The surface covered here is a strand near the N-terminus of 4a-hydroxytetrahydrobiopterin dehydratase, together with the edge of a neighboring helix. The binder is a nanobody of 122 residues that lays its third hypervariable loop, CDR3, along this strand. Every effect on binding described here is a computational judgment of a predicted interface, and neither structures nor outcomes are measured.

Target sequence: MMQLEKVFSFNNFEEALAFTNKVGRISEAAGHHPAVLTEWGRVSITWWSHKIRGLHHNDFIMAAKTDAIQTL

Starting nanobody: EVQLQASGGGLVQAGGSLRLSCAASGSIFRVNSMAWYRQSPGKERELVAKSNGRSTYYADSVKGRFTISNDAAKNTVDLQMNSLKPEDTAVYYCNARLIIDPNDPGLFLRVWGQGTQVTVSS

Folding the sequences together gives this model.
Amino acid sequence: MMQLEKVFSFNNFEEALAFTNKVGRISEAAGHHPAVLTEWGRVSITWWSHKIRGLHHNDFIMAAKTDAIQTL
Amino acid sequence: EVQLQASGGGLVQAGGSLRLSCAASGSIFRVNSMAWYRQSPGKERELVAKSNGRSTYYADSVKGRFTISNDAAKNTVDLQMNSLKPEDTAVYYCNARLIIDPNDPGLFLRVWGQGTQVTVSS
């Protein structure tokens, strides 16, 4: 099984948590949900498609959407 | 396509040894880390040992008995398991965290191998 992981860095826990909430909103809107680990200064996001037990093109789309959050 | 192939499991008496091996193949820029996990029936999968080539981690239950080793040239990771106990009985899984794009350093591919059964009889 393959999963796509994207790691983002922040200055503190509050910024990491705020980013996590934004990821939650885009995940709900897309109906596709990742595993999210939020730590002081870091968020790790893991995407995969359970039905195919691996990666689908939508997982890459979601990873790109999380990149776009940081540029806003 | 990236694949992990795990091997080396089997049946062994308590006090015995086994060596597990895991090889990564396919389109890989670089291995970030490799790890062994295990899962007993009715329990969650637990991290047993991990190596990124600079440092190693071992679960407390296996320290001093298990040794993880990497061969970056072959993209393999081995787990030498000595002084095996019945409590070590589980399905063992290898996992790799791979860098697939040098231009996107925060992006990783995580790959799970198929499990290999280790059974330690008393």

Numbering runs sequentially along each chain and follows no antibody scheme. The target strand extends from Met2 to Phe8, and the helix carries Ala63 and Asp67. At the start, the backbones of binder Gly106, Phe108, Arg110 and Trp112 hydrogen bond to those of target Val7, Glu5, Gln3 and Met1, respectively, as in a β-sheet. Each step modifies the running best and is compared with it. All the replacements lie in the binder's CDR3.

Step 1 changes leucine 107 to valine and leucine 109 to methionine. Leu107 rests against target Leu4 and Lys6, and Leu109 against target Met2. The pair is predicted to be deleterious. The binder can no longer be placed with confidence, so there are no new contacts to read. Both side chains remain hydrophobic, which hints that shape matters for at least one.

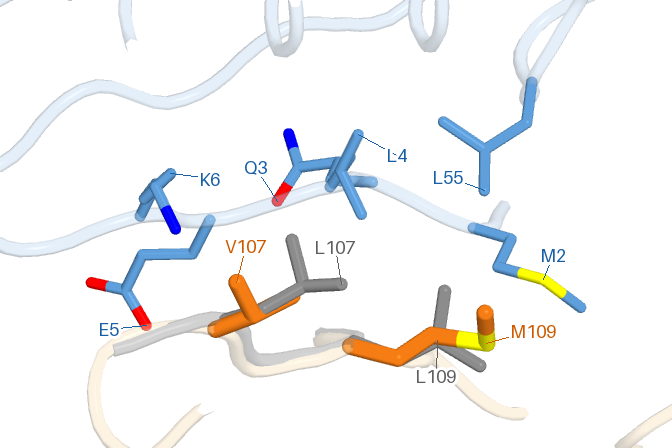
Leucine 107 to valine and leucine 109 to methionine beside target Met2 through Lys6, with old side chains gray, new ones orange and target residues blue. These views use one predicted model apiece and draw its polar contacts as dashes; the description keeps to bonds found in a majority of the models.

Step 2 takes aspartate 104 to tyrosine. The aspartate forms a salt bridge with target Lys6 but also sits near the like charge of target Asp67. This variant scores below the running best and has no dependable modelled position. Tyrosine removes both the attraction and the repulsion, and its large ring may be a poor partner for the lysine.

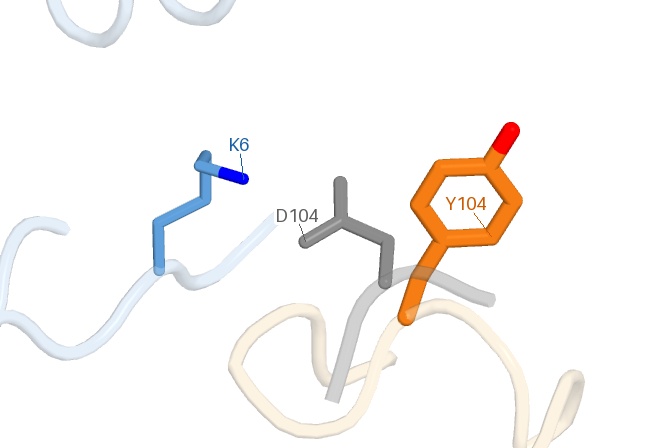
Aspartate 104 to tyrosine, with target Lys6.

Step 3 combines glycine 106 to tryptophan with arginine 110 to serine. Gly106 bonds to the backbone of target Val7; Arg110 does the same with Gln3 and forms a salt bridge with Glu5. Together the replacements are predicted to be neutral, and the starting design stays. Both backbone bonds survive, the tryptophan leans on Val7, the serine touches Gln3, and framework Trp112 gains a hydrogen bond to Gln3. These additions may offset the lost salt bridge.

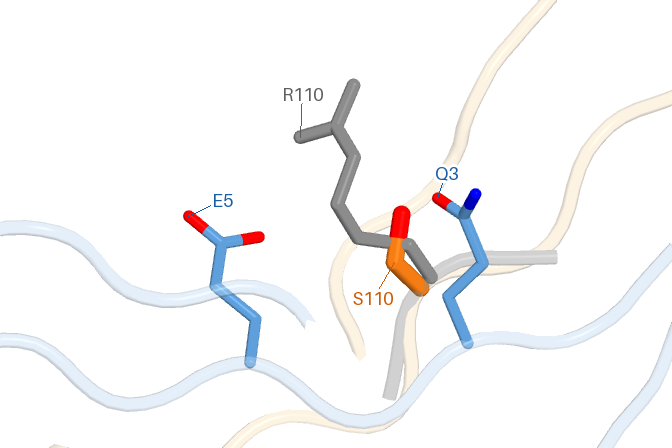
Arginine 110 to serine, with target Gln3 and Glu5.

In step 4, the replacements are phenylalanine 108 to glutamate and valine 111 to tyrosine. Phe108 pairs with the backbone of target Glu5 and covers Glu5 and Val7, while Val111 touches Met2. The combination is expected to hurt, and its placement is uncertain. An acid beside Glu5 is a plausible liability, although the bulk of the tyrosine could also be responsible.

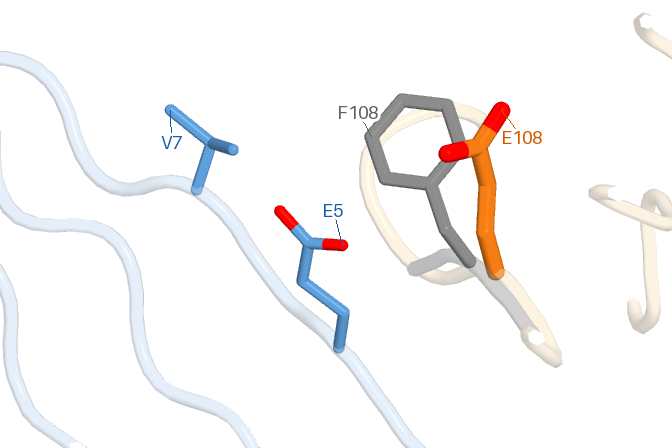
Phenylalanine 108 to glutamate, with target Glu5 and Val7.

Step 5 changes only leucine 107 to isoleucine, at the contact with target Leu4 and Lys6. The result scores below the running best, with no trustworthy arrangement of the complex. The two residues are isomers, but isoleucine branches next to the backbone and may fit this spot less well.

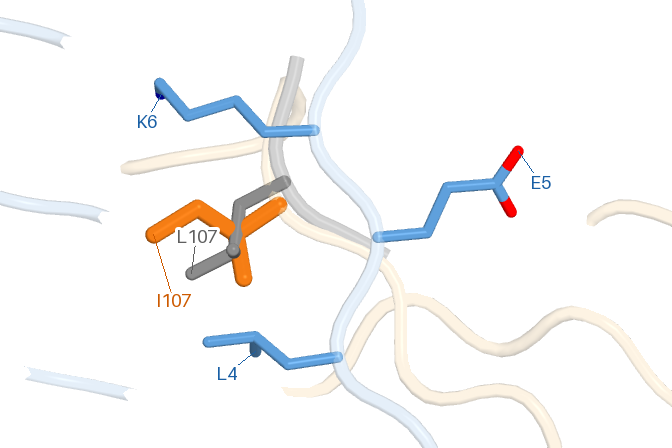
Leucine 107 to isoleucine, with target Leu4, Glu5 and Lys6.

Step 6 pairs glycine 106 to asparagine with arginine 110 to lysine. The old residues bond to the backbones of target Val7 and Gln3, and the arginine also pairs with the charge of Glu5. The change is predicted to be beneficial, and this becomes the running best. Asn106 keeps the backbone pairing and adds hydrogen bonds from its side chain to target Lys6 and the backbone of Val7. Lys110 keeps the arginine's interactions and lies against Glu5. Binder Arg97 now approaches the like charge of target Arg42. The added polar bonds are an attractive explanation, but the two replacements cannot be separated.

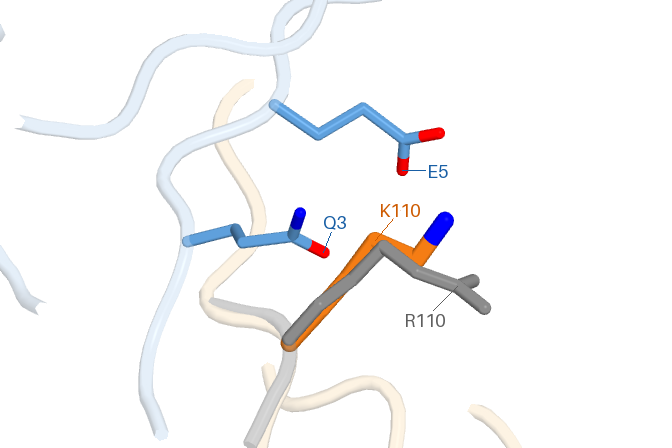
Arginine 110 to lysine, with target Gln3 and Glu5.

Step 7 turns proline 105 to leucine, at a position with no persistent contact with the target. The variant scores above the running best and is carried forward. Leucine makes no lasting contact either, so contacts do not explain the gain. Removing the proline ring may let the loop settle more comfortably.

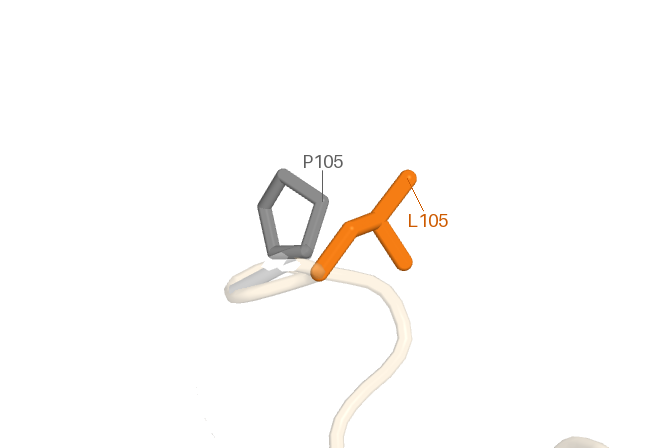
Proline 105 to leucine, with no target residue close enough to be drawn.

Step 8 brings arginine 97 to histidine and asparagine 106 to valine. Arg97 forms a salt bridge with target Glu5, and in the current model Asn106 holds Val7 through the backbone. The pair is predicted to be strongly deleterious, leaving the binder's position unresolved. Histidine is shorter than arginine and mostly uncharged, and valine has no side-chain hydrogen bonding; either loss could matter.

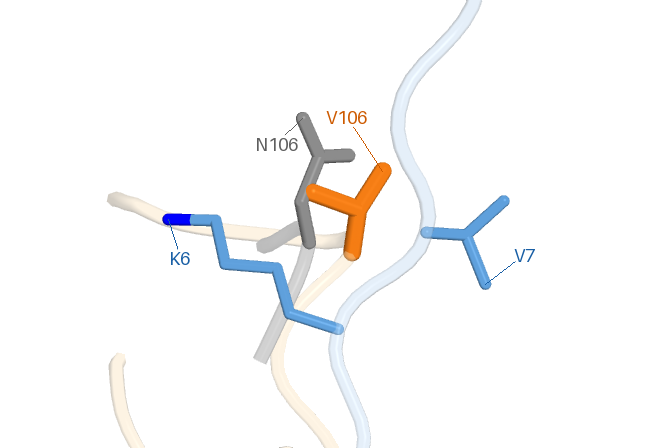
Asparagine 106 to valine, with target Lys6 and Val7.

Step 9 joins leucine 107 to asparagine with lysine 110 to arginine. Leu107 lies on target Leu4 and Lys6, while Lys110 bonds to the backbone of Gln3 and touches Glu5. The design scores far below the running best, and no reliable complex emerges. Since arginine occupies position 110 in the starting design, suspicion falls mainly on the polar amide at a hydrophobic contact.

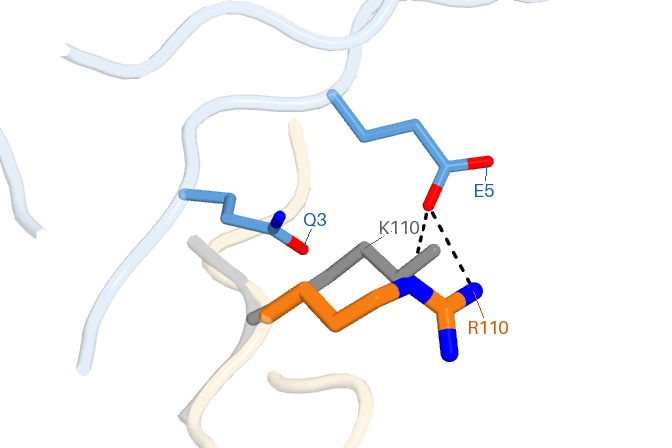
Lysine 110 to arginine, with target Gln3 and Glu5.

Step 10 makes the replacements arginine 97 to tyrosine and lysine 110 to asparagine. Both old side chains meet target Glu5, the arginine through a salt bridge. This is expected to hurt binding. Tyr97 touches and hydrogen bonds to Glu5, and Asn110 keeps its backbone bond to Gln3 and now leans on that residue. Binder Phe108 loses its side-chain contact with Glu5. A neutral hydrogen bond probably cannot make up for removing both positive charges around the glutamate.

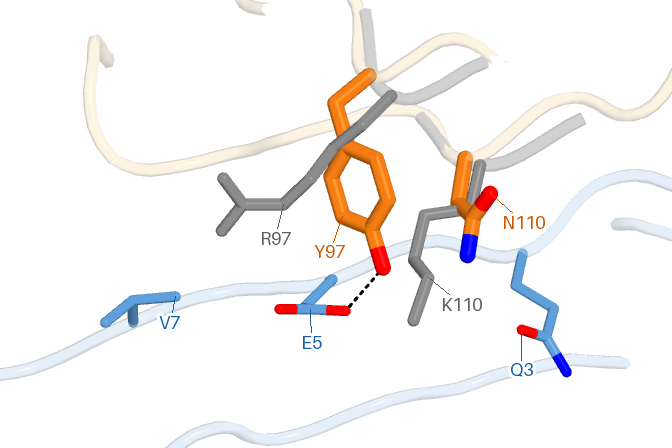
Arginine 97 to tyrosine and lysine 110 to asparagine, with target Gln3, Glu5 and Val7.

Step 11 changes aspartate 104 to glutamine and valine 111 to leucine. Asp104 still sits between the attraction of target Lys6 and the repulsion of Asp67, and Val111 touches Met2. The pair is expected to help, and both replacements enter the running best. Gln104 hydrogen bonds to Lys6, Leu111 maintains the Met2 contact, and binder Asn106 now rests against Lys6. Glutamine plausibly offers the lysine a partner without placing a negative charge near Asp67, though this step alone cannot divide the credit.

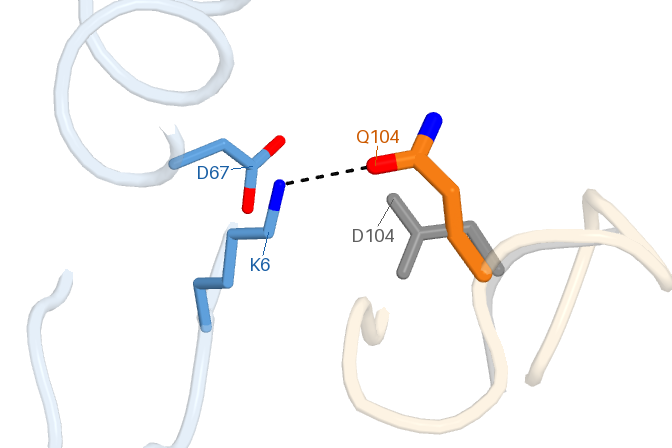
Aspartate 104 to glutamine, with target Lys6 and Asp67.

Step 12 takes leucine 107 to proline, again at the contact with target Leu4 and Lys6. The predicted effect is strongly deleterious, and the binder has no well-defined placement. Proline lacks leucine's reach and constrains the backbone, which probably disturbs the strand pairing on either side.

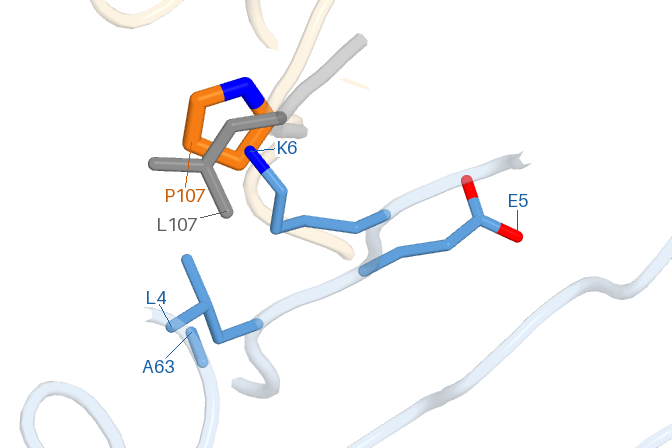
Leucine 107 to proline, with target Leu4, Glu5, Lys6 and Ala63.

In step 13, arginine 97 to asparagine accompanies phenylalanine 108 to tyrosine. The arginine holds the salt bridge with target Glu5; the phenylalanine bonds to its backbone and covers Glu5 and Val7. The variant scores below the running best. Asn97 only grazes Glu5, and Tyr108 keeps the backbone bond and the Val7 contact but no longer covers Glu5. Binder Lys110 forms a salt bridge with the glutamate, apparently too little to compensate.

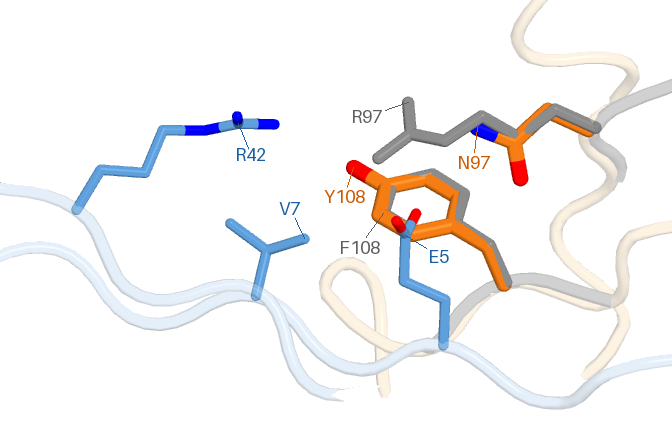
Arginine 97 to asparagine and phenylalanine 108 to tyrosine, with target Glu5, Val7 and Arg42.

Step 14 revisits leucine 107 to isoleucine in the updated loop, where the leucine still touches target Leu4 and Lys6. It scores far below the running best. Isoleucine reaches the same residues and binder Trp112 gains a hydrogen bond to Gln3, but the neighbors suffer: Gln104 loses its bond to Lys6, Asn106 no longer rests against Lys6, and Leu109 leaves Met2. The altered branching seems to shift the loop around it.

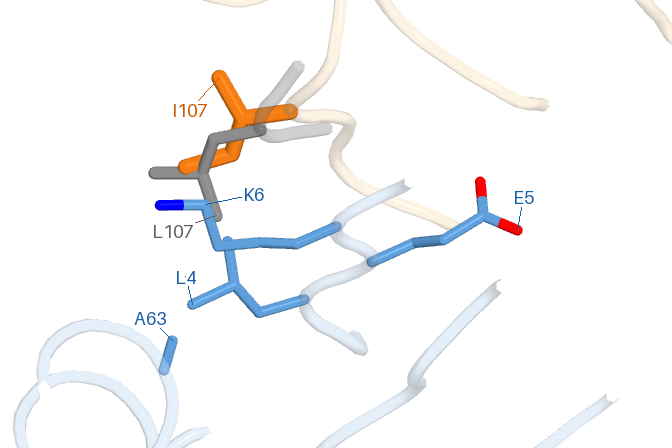
Leucine 107 to isoleucine, with target Leu4, Glu5, Lys6 and Ala63.

Step 15 changes asparagine 106 to tyrosine. The asparagine lies against target Lys6 and bonds to the backbone of Val7 through both its main chain and its side chain. The replacement is expected to hurt considerably. Only the main-chain bond remains, which suggests that the short amide supplies something the ring cannot.

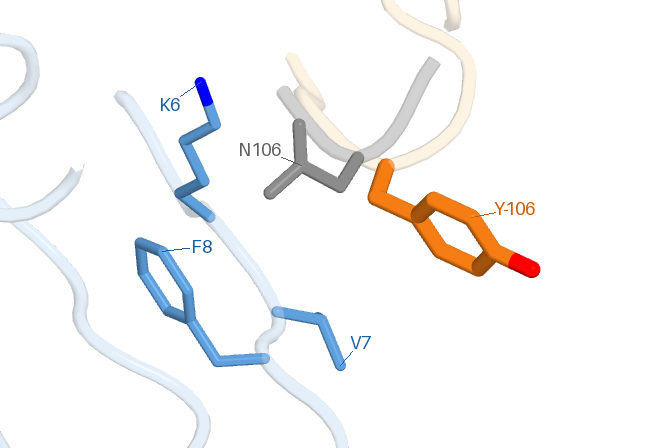
Asparagine 106 to tyrosine, with target Lys6, Val7 and Phe8.

Step 16 takes asparagine 106 to arginine, starting from the same contacts with target Lys6 and Val7. A strongly deleterious effect is predicted. Arginine keeps the main-chain bond and lies along Val7, but the side-chain bond and the Lys6 contact disappear. As with tyrosine, losing the amide's interactions is the likely cost, and a positive charge near Lys6 may add to it.

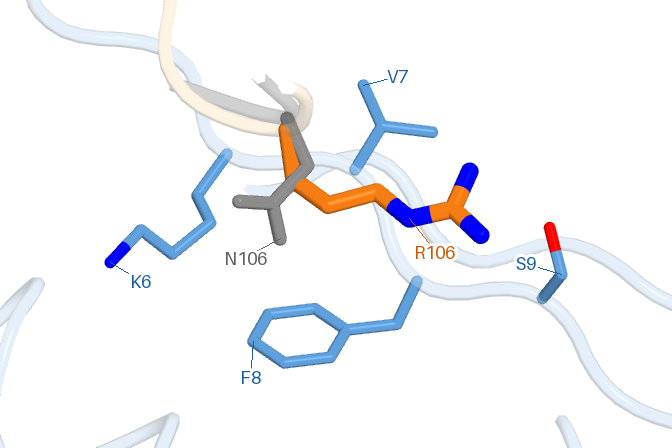
Asparagine 106 to arginine, with target Lys6, Val7, Phe8 and Ser9.

Step 17 combines asparagine 106 to serine with leucine 107 to phenylalanine. Between them, the old residues engage target Leu4, Lys6 and Val7. The result scores far below the running best. Phe107 spreads across the strand and on to target Ile45, Trp47, Ala63, Thr66 and Asp67, while Ser106 bonds to Lys6 and Asp67 and abandons Val7. Binder Leu105 reaches Leu4 and Ala63, and Lys110 leans on Gln3. However, Gln104 loses its bond to Lys6, and the Phe108 ring leaves Glu5 and Val7. The loop appears to move toward the helix at the expense of its alignment with the strand, so a broader contact need not be a better one.

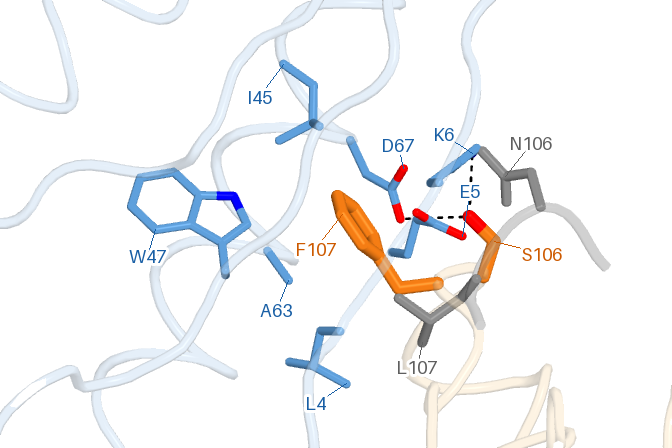
Asparagine 106 to serine and leucine 107 to phenylalanine, with target Leu4, Lys6, Ile45, Trp47, Ala63 and Asp67.

Step 18 returns leucine 111 to valine, at the contact with target Met2. The replacement is predicted to be neutral, so Leu111 stays. Valine touches Met2 as well. Because this variant retains Gln104, it points to the glutamine as the main source of the gain in step 11.

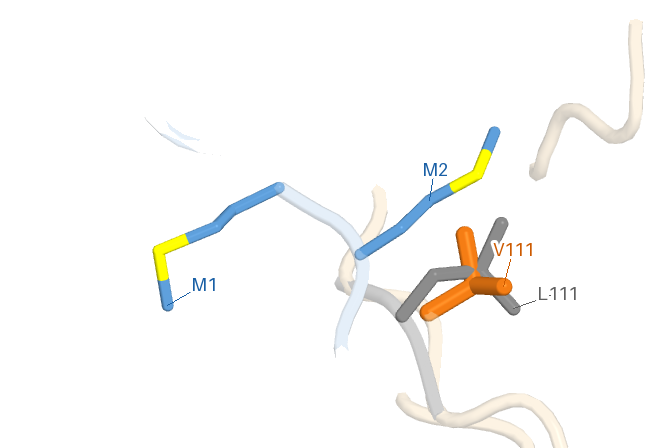
Leucine 111 to valine, with target Met1 and Met2.

Step 19 changes leucine 107 to asparagine alone, where the leucine meets target Leu4 and Lys6. This is expected to hurt substantially. Asn107 touches and hydrogen bonds to Lys6 but loses Leu4, and binder Asn106 stops resting against Lys6. A polar bond seems a poor exchange for the hydrophobic fit, consistent with step 9.

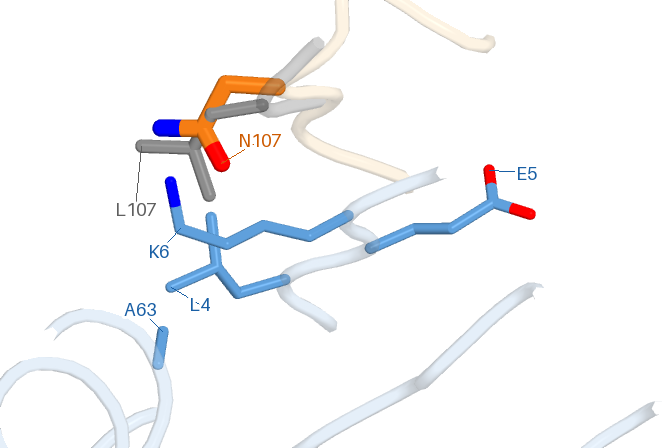
Leucine 107 to asparagine, with target Leu4, Glu5, Lys6 and Ala63.

The best design overall is the one from step 11, carrying Gln104, Leu105, Asn106, Lys110 and Leu111. It scores far above the starting nanobody, although its predicted interface is only moderately confident.

Final nanobody: EVQLQASGGGLVQAGGSLRLSCAASGSIFRVNSMAWYRQSPGKERELVAKSNGRSTYYADSVKGRFTISNDAAKNTVDLQMNSLKPEDTAVYYCNARLIIDPNQLNLFLKLWGQGTQVTVSS

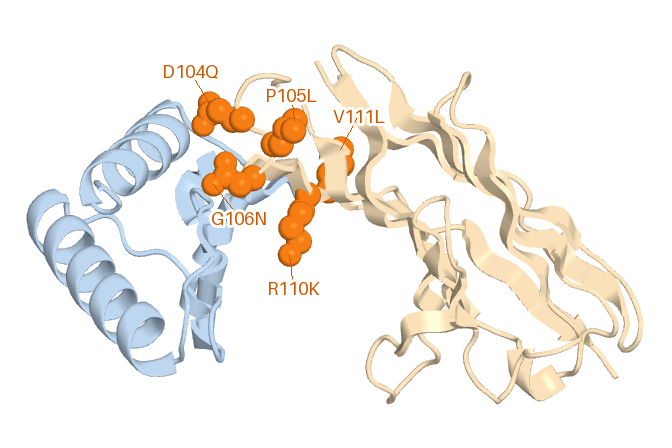
The whole final complex, with the target pale blue, the binder pale orange and the side chains that differ from the start as orange spheres.

For this target, the predictions favor a loop whose positions 106, 108 and 110 pair with the backbones of target Val7, Glu5 and Gln3. Position 107 is the most demanding among those explored: leucine against target Leu4 and Lys6 outscores every alternative tried. Around Lys6, the preference is for neutral amides, glutamine at 104 and asparagine at 106, with the latter also bonding to the Val7 backbone. Target Glu5 is best served by arginine at 97, with phenylalanine at 108 and lysine at 110 alongside, though these positions only ever change together with others. Target Met2 takes aliphatic side chains at 109 and 111, and valine or leucine serves about equally at 111. Leucine is favored over proline at 105 despite making no steady contact.

The predictions argue against isoleucine, proline or asparagine at 107, against trading Asn106 for tyrosine or arginine, and against tyrosine at 104. More tentatively, they disfavor negative charge near target Asp67 or Glu5, removal of the positive charge at 97, and extra contacts that draw the loop out of line with the strand.